The binder in this story covers a broad, varied surface of a PHP domain-containing protein: a helix near the start of the chain, several strands, a run of loops and a second helix further along. Everything said here about structure and binding comes from computed models, and none of it has been checked by experiment.

The target's sequence: MDYAWKEAKEEAKKLDMIFIPAIEIKTLSGHLIGLGLTEFVPSLLDLEETIDRIHEQGAIAVAPHPYDIKGDGIREGIKHVDAVEVFNPYNMDRISNKLAVKTAKKLGKPMVVGSDAHTVNMLGRCLNEINAWDVDSVLKEIMKNRVKLSVGYFSMDILVDWVKKRFELSEWYVLDYIDNNYSPLKSWVSKRMLHRFLHSKNPINKFIWKSMGYTGLTASVFYSFLTNQKTNI

The starting design, a 73-residue minibinder: MRYFFIVDGDGQRVIVFASKYPDVTVSVEPLSDDRFLLILERGGEYRTVEVDRDDAPASALRLLREFLEARRR

The predicted pose of the binder on its target:
Amino acid sequence: MDYAWKEAKEEAKKLDMIFIPAIEIKTLSGHLIGLGLTEFVPSLLDLEETIDRIHEQGAIAVAPHPYDIKGDGIREGIKHVDAVEVFNPYNMDRISNKLAVKTAKKLGKPMVVGSDAHTVNMLGRCLNEINAWDVDSVLKEIMKNRVKLSVGYFSMDILVDWVKKRFELSEWYVLDYIDNNYSPLKSWVSKRMLHRFLHSKNPINKFIWKSMGYTGLTASVFYSFLTNQKTNI
Amino acid sequence: MRYFFIVDGDGQRVIVFASKYPDVTVSVEPLSDDRFLLILERGGEYRTVEVDRDDAPASALRLLREFLEARRR
Repeated sequence: MDYAWKEAKEEAKKLDMIFIPAIEIKTLSGHLIGLGLTEFVPSLLDLEETIDRIHEQGAIAVAPHPYDIKGDGIREGIKHVDAVEVFNPYNMDRISNKLAVKTAKKLGKPMVVGSDAHTVNMLGRCLNEINAWDVDSVLKEIMKNRVKLSVGYFSMDILVDWVKKRFELSEWYVLDYIDNNYSPLKSWVSKRMLHRFLHSKNPINKFIWKSMGYTGLTASVFYSFLTNQKTNI
Repeated sequence: MRYFFIVDGDGQRVIVFASKYPDVTVSVEPLSDDRFLLILERGGEYRTVEVDRDDAPASALRLLREFLEARRR
């Protein structure tokens, strides 16, 4: 484990970059990021015990997407963490991000934003700008809430194109997964749907995918409004 | 002036590194519990490599170096 991270640190130095070892850990209360770890932290522990183990390593505990509609966030558990991810571009409902900002400010918690390495257009939208020179100084600047935040949501066109490109780049591996894990009928249906999605040149296909995306977005906003309106922080 | 981004490896592991190259994307796609496909993209060009989960951070940085060297030539 730490040998792989040591190699990554060396490669980052060659690029004049800082590599920060981290794990997103599933706790009994939801997901938590250990930032600046030196070894793994076991999953499925109590939130506070997980935080203690992160701190034992000199790392900090960050609450990712605490109010996400998928239910992976620790919600009110953010009172126990060192910093809060107040913006995740995948929280397209927007209410979840606004609640995270409001709650982090109320609790006096340092704020960071989530980034997504899946597309080039997304990197420029969600940035944590920190004046630091090594892992420890990055962590200290976060703890002091000295992070300049840049945020932005994805357009539906970008999201549809991203999903299509992701499958195009990994098509061999997706097909292999389908062959090894799906029943013959499910495999056949899944492969036909994947092929149509990736290779149809019909403009109506793009319109259909965008329409499905907008429908899902509307549902997520409605669900988030009902779910997060009742959060009492 | 350094910045970083988090590579969310849904399902337990996150690769975090600082980058000053916003036109480059690194993606991590699971192939099995211990095998990942790394996908690095810049301006419509891409490279892929299959790695063990523990080797993914170093491999992503090596791929990034290759793209940067090609761009500067």

Each variant is compared with the parent, the best design up to that point. Edited residues always belong to the binder, and the residues they touch belong to the target.

With arginine in place of Tyr3 and phenylalanine in place of Leu61, how well does this binder bind? Tyr3, on the first strand, grazes Leu127 and Asn128, while Leu61, on the helix, rests against Ala8, Glu11, Ala12, Leu15 and Met17. The prediction is better than before, and this variant becomes the parent. Arg3 packs against Leu127, and Phe61 keeps the leucine's partners while adding Phe19. The larger ring may fill this mostly greasy patch better, though either edit could be responsible.

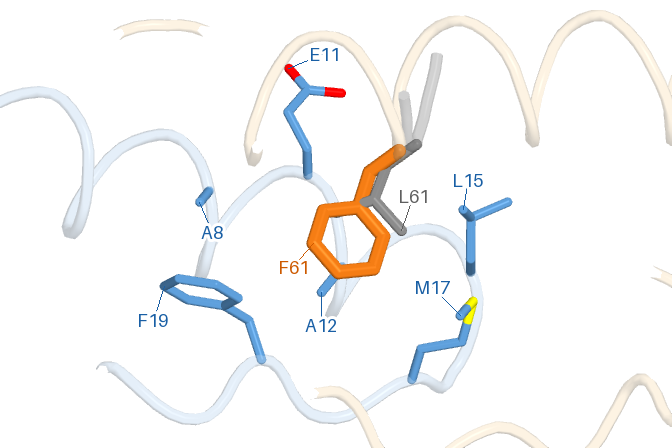
Phenylalanine (orange, new) in place of Leu61 (gray, old), with target residues in blue, including Leu15, Met17 and Phe19. Only one of the repeated predictions is pictured each time, with dashes for its possible hydrogen bonds; some don't hold up in repeat predictions, and the text doesn't count them.

How would serine in place of Thr25 change engagement with the target? This third-strand threonine leans on Ala117. Modelled engagement is about the same, so the parent stays. Serine keeps the contact and hydrogen-bonds to Ala117's backbone, suggesting that threonine's methyl group is dispensable.

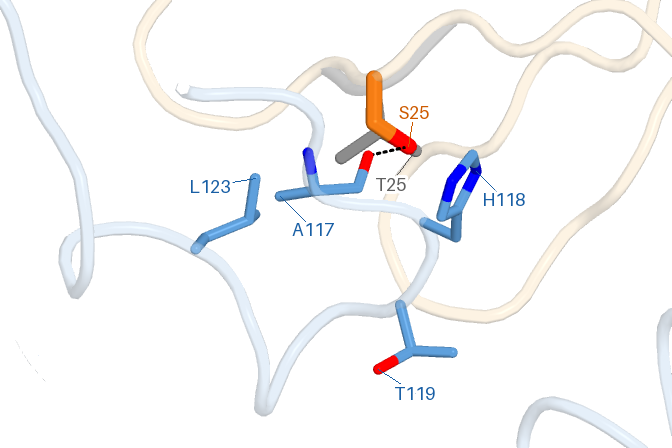
Serine in place of Thr25, beside target Ala117, His118 and Thr119.

Is a variant with glutamate in place of Gly11 and tyrosine in place of both Leu37 and Phe61 an upgrade or a downgrade? Gly11, in a loop, skims Glu24; Leu37, on the fourth strand, touches Leu169, Ser170 and Tyr173; Phe61 occupies its greasy patch. It is a predicted downgrade. Glu11 finds no steady partner, Tyr37 keeps only Leu169, and Tyr61 loses Ala8. Thinner packing at two sites may explain it.

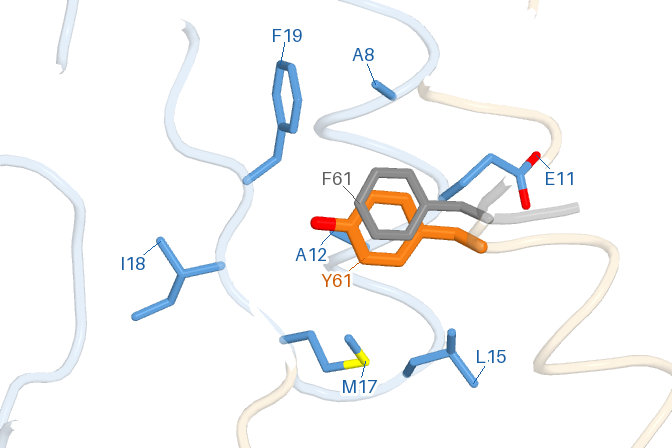
Tyrosine in place of Phe61, near target Ala8, Leu15 and Phe19.

Good or bad for binding: leucine in place of Phe4, isoleucine in place of Val28 and alanine in place of Pro57? Phe4 packs among Val112, Asn128, Ile130, Ile142 and Val147. Val28, on the third strand, has no lasting contact, and Pro57, on the helix, touches Phe19. Good, the models say, and all three edits carry forward. Leu4 packs only against Asn128 and Ile142 but adds a backbone hydrogen bond to Ser115, while binder Ile6 gains Val112. The other two positions show no change in contacts. A smaller side chain may let the first strand settle closer, but no edit is tested alone.

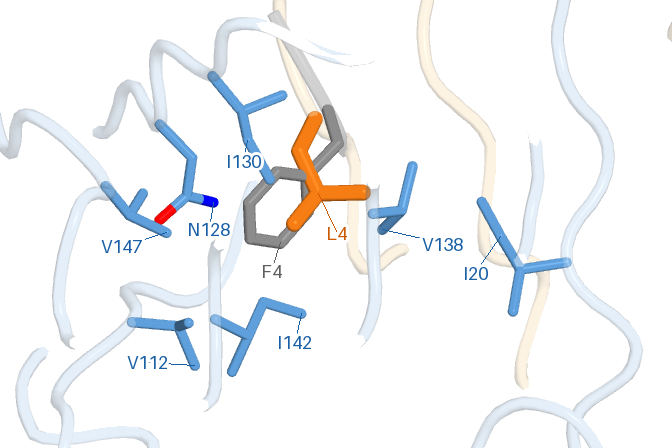
Leucine in place of Phe4, among target Val112, Asn128, Ile130 and Ile142.

Could methionine in place of Arg2 and histidine in place of Phe17 cost the binder some grip? Arg2 forms a salt bridge with Asp16, packs against Ile18 and hydrogen-bonds to the backbones of Asp16, Ile130 and Ala132. Phe17, on the second strand, only brushes the stretch from Met17 to Ile20. Yes, the predicted grip loosens dramatically, and the binder cannot be placed with confidence. Methionine lacks arginine's charge and side-chain hydrogen bonds, a plausible cause, though the histidine may contribute.

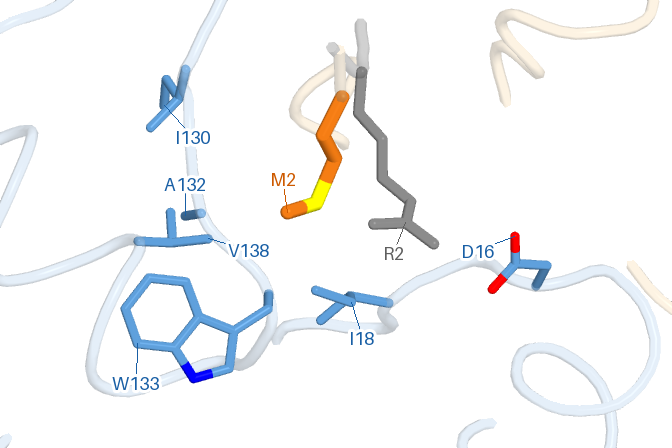
Methionine in place of Arg2, near target Asp16, Ile18 and Ala132.

What happens to the bound state with threonine in place of Ala18, isoleucine in place of Val24 and alanine in place of Val26? Ala18 pairs backbone to backbone with Ile18 and packs against it. Val24, in a loop, and Val26, on the third strand, barely reach Leu123 and Ala117 respectively. The modelled complex is severely destabilised. The binder shifts, Thr18 merely grazes Met17, and the other two have no steady contact. A branched side chain at 18 may disrupt the strand pairing.

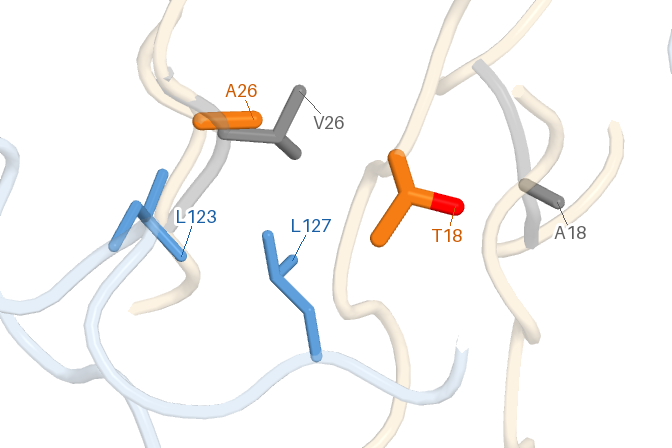
Threonine in place of Ala18 and alanine in place of Val26, with the old binder laid onto the new pose and target Leu123 and Leu127 drawn.

With threonine in place of Leu4 and isoleucine in place of Leu64, how well does this binder bind? Leu4 holds Ser115, Asn128 and Ile142, and Leu64, on the helix, touches Leu15 and Met17. Far less well than before, by prediction. The binder moves, Thr4 loses its contacts, Ile64 keeps only Leu15, and binder Arg2 gives up its salt bridge. Threonine may be too short and polar for a site that accepts phenylalanine and leucine.

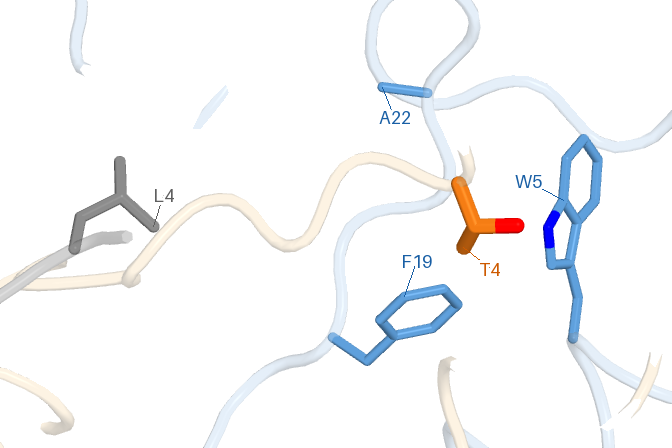
Threonine in place of Leu4, with the old binder laid onto the new pose near target Trp5, Phe19 and Ala22.

How would threonine in place of Ile39 and glutamine in place of Tyr46 change engagement? On the fourth and fifth strands, Ile39 touches Trp162 and Leu169, and Tyr46 touches Lys165 and Leu169. Computed engagement is essentially unchanged, and the parent is kept. Thr39 has no steady partner, and Gln46 just skims Val120 and Lys165, so this packing seems to contribute little.

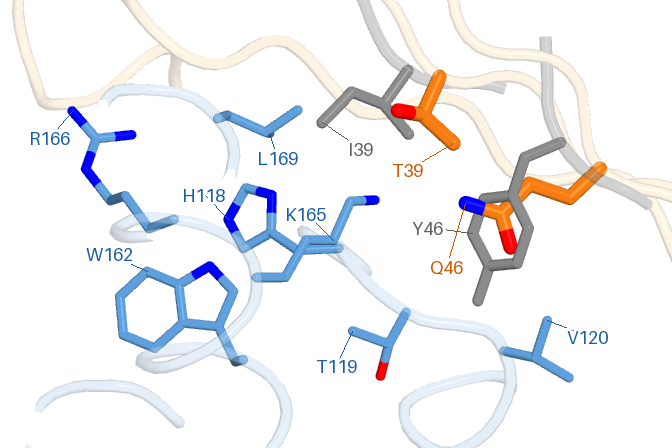
Glutamine in place of Tyr46 and threonine in place of Ile39, by target Trp162, Lys165 and Leu169.

Upgrade or downgrade: leucine in place of Ser27, aspartate in place of Glu29 and methionine in place of Ala57? On the third strand, Ser27 hydrogen-bonds to His118, and Glu29 packs against Arg166 and forms a salt bridge with it. Ala57 touches Phe19. The models call it a downgrade. Leu27 trades the hydrogen bond for packing against Ala117 and Leu123, Asp29 keeps only the salt bridge, and Met57 still meets Phe19. The lost hydrogen bond may matter, as may binder Asp8 now lying near the like-charged Glu85 and Asp116.

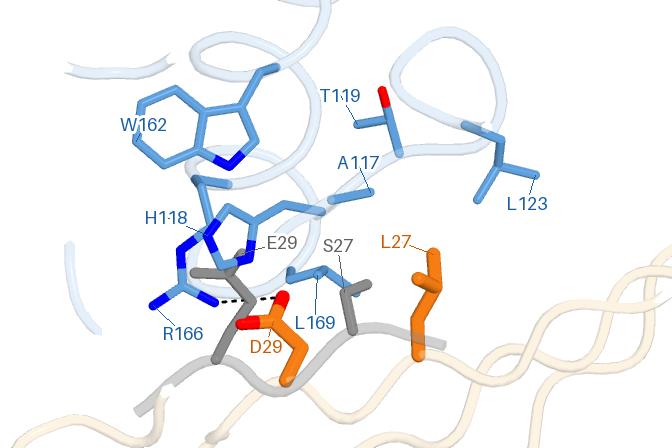
Leucine in place of Ser27 and aspartate in place of Glu29, near target His118 and Arg166.

Good or bad: phenylalanine in place of Asp8, leucine in place of Val24 and lysine in place of Ile39? Asp8, on the first strand, makes a backbone hydrogen bond to Asp116 and sits near the like-charged Glu24. Val24 grazes Leu123, and Ile39 touches Trp162 and Leu169. Bad for predicted binding. Phe8 keeps the backbone bond, Leu24 brushes Met17, and Lys39 swings over to bond with the backbones of Ala117 and His118. Binder Ser27 loses its bond to His118, so the lysine may be displacing useful contacts.

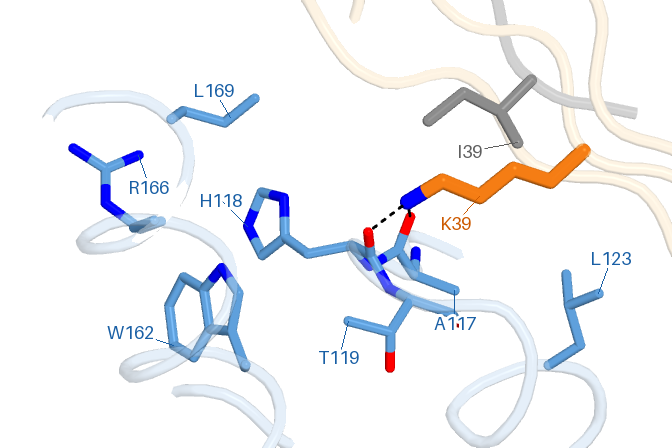
Lysine in place of Ile39, with target Ala117, His118, Trp162 and Leu169.

Could lysine in place of both Met1 and Phe5, with valine in place of Ser19, cost some grip? Met1, at the chain's tip, lies against Glu129, Ile130 and Asn131. Phe5 touches Ser115, and Ser19, on the second strand, touches Met17. Yes, the expected loss is large, and no reliable bound arrangement emerges. Charges at two packing positions could unsettle the first strand, but the valine is also a suspect.

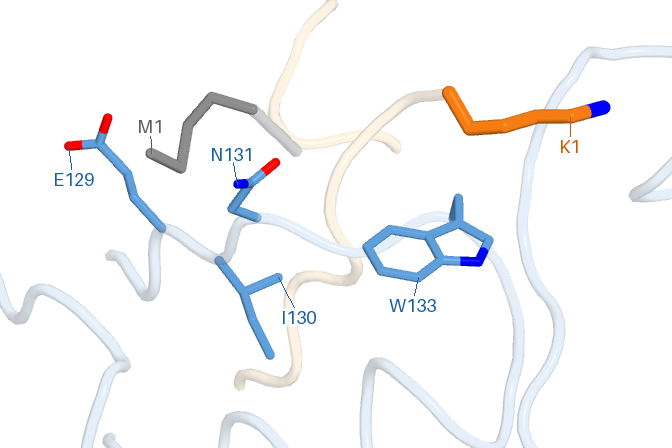
Lysine in place of Met1, with the variant laid onto the parent's pose by target Glu129, Ile130 and Asn131.

How do tyrosine in place of Ile6 and isoleucine in place of Asp54 affect the bound state? Ile6 packs against Val112 and pairs with Ser115's backbone, while Asp54, in a loop, hardly touches Ala4. The bound state is predicted to be destabilised. Tyr6 meets Ile33 instead and keeps only part of the bonding to Ser115, and binder Leu4 loses Ile142. Ile54 still just grazes Ala4. The bulky ring may push the first strand out of position.

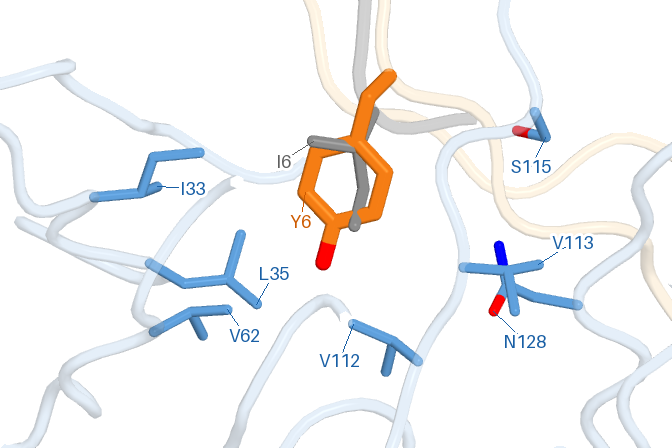
Tyrosine in place of Ile6, among target Ile33, Val112 and Ser115.

With only tyrosine in place of Phe61, how well does this binder bind? Phe61 still spans Ala8, Glu11, Ala12, Leu15, Met17 and Phe19. Less well than before, the models suggest. Tyr61 loses Leu15. Both variants with tyrosine here drop a nonpolar contact, so the hydroxyl probably suits this patch poorly.

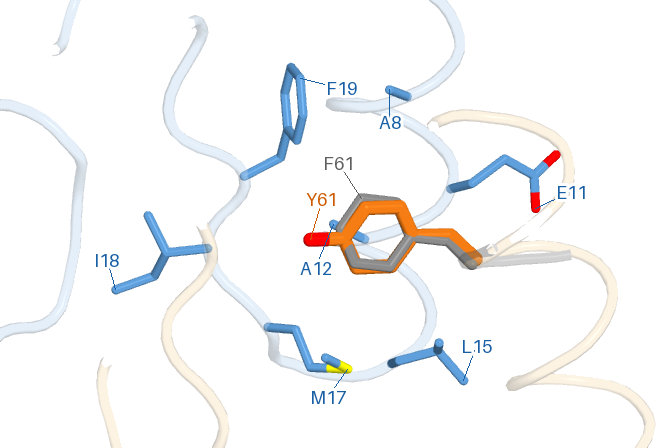
Tyrosine in place of Phe61, beside target Ala8, Leu15 and Met17.

How would serine in place of Gly9 change engagement? This first-strand glycine has no steady contact with the target. Predicted engagement strengthens, and the variant becomes the parent. Ser9 has no steady contact either, although binder Val14 gains Ile33. Serine might stiffen the strand, but the contacts leave the gain largely unexplained.

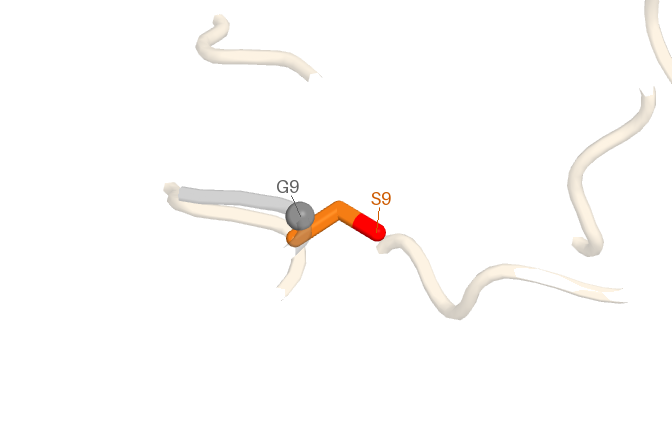
Serine in place of Gly9, with no target residue close enough to be drawn.

Is asparagine in place of Ser19 an upgrade or a downgrade? Ser19 rests against Met17. It is a large predicted downgrade. Asn19 keeps that contact, so the interface offers no clear explanation. Both replacements tried here are bigger than serine, which hints at limited room.

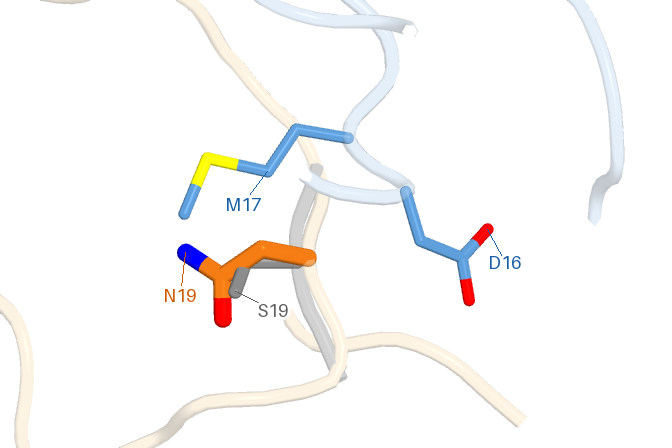
Asparagine in place of Ser19, next to target Asp16 and Met17.

Good or bad: leucine in place of Ile15, alanine in place of Thr25 and glutamine in place of Asp55? Ile15, on the second strand, grazes Phe19. Thr25 packs against Ala117, His118, Thr119 and Leu123 and bonds to His118's backbone, and Asp55, in a loop, sits near the like-charged Glu7. Very bad, according to the models. Leu15 brushes Ser115, and Gln55 removes the repulsion, but Ala25 loses the hydrogen bond and slides toward Val120. Since serine was tolerated, the missing hydroxyl is a reasonable suspect, though it is not isolated.

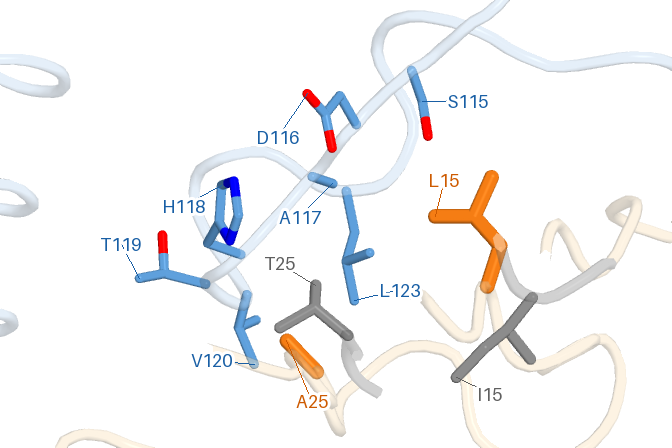
Alanine in place of Thr25 and leucine in place of Ile15, near target Ser115, His118 and Thr119.

The best design overall is the Ser9 variant, which also carries Arg3, Leu4, Ile28, Ala57 and Phe61. It is predicted to bind far better than the start, with a confidently modelled interface.

Its sequence: MRRLFIVDSDGQRVIVFASKYPDVTVSIEPLSDDRFLLILERGGEYRTVEVDRDDAAASAFRLLREFLEARRR

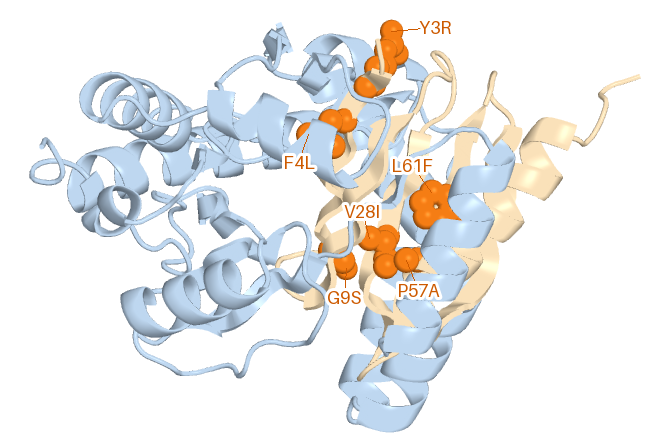
The final complex, with the target in pale blue, the binder in pale orange and side chains that differ from the start as orange spheres.

So what does this target want? The predictions favor a binder whose first two strands pair with the target's backbone, at Ile130, Asn128 and Ser115 for one and at Ile18 and Ile20 for the other. Along those binder strands they favor arginine at 2 to meet target Asp16, medium-sized hydrophobic side chains at 4 and 6, serine at 9, and small residues at 18 and 19. Binder positions 25 and 27 appear to suit small hydroxyl-bearing side chains facing the target's His118 loop, and phenylalanine at 61 suits the patch around target Leu15, Met17 and Phe19. Positions 39 and 46 are more forgiving.

The clearest things to avoid are tyrosine at 61 and asparagine at 19, each tested alone. Evidence from combined edits also argues against losing the charge at 2, adding lysines at 1 and 5, making 4 polar, and crowding 6 or 18.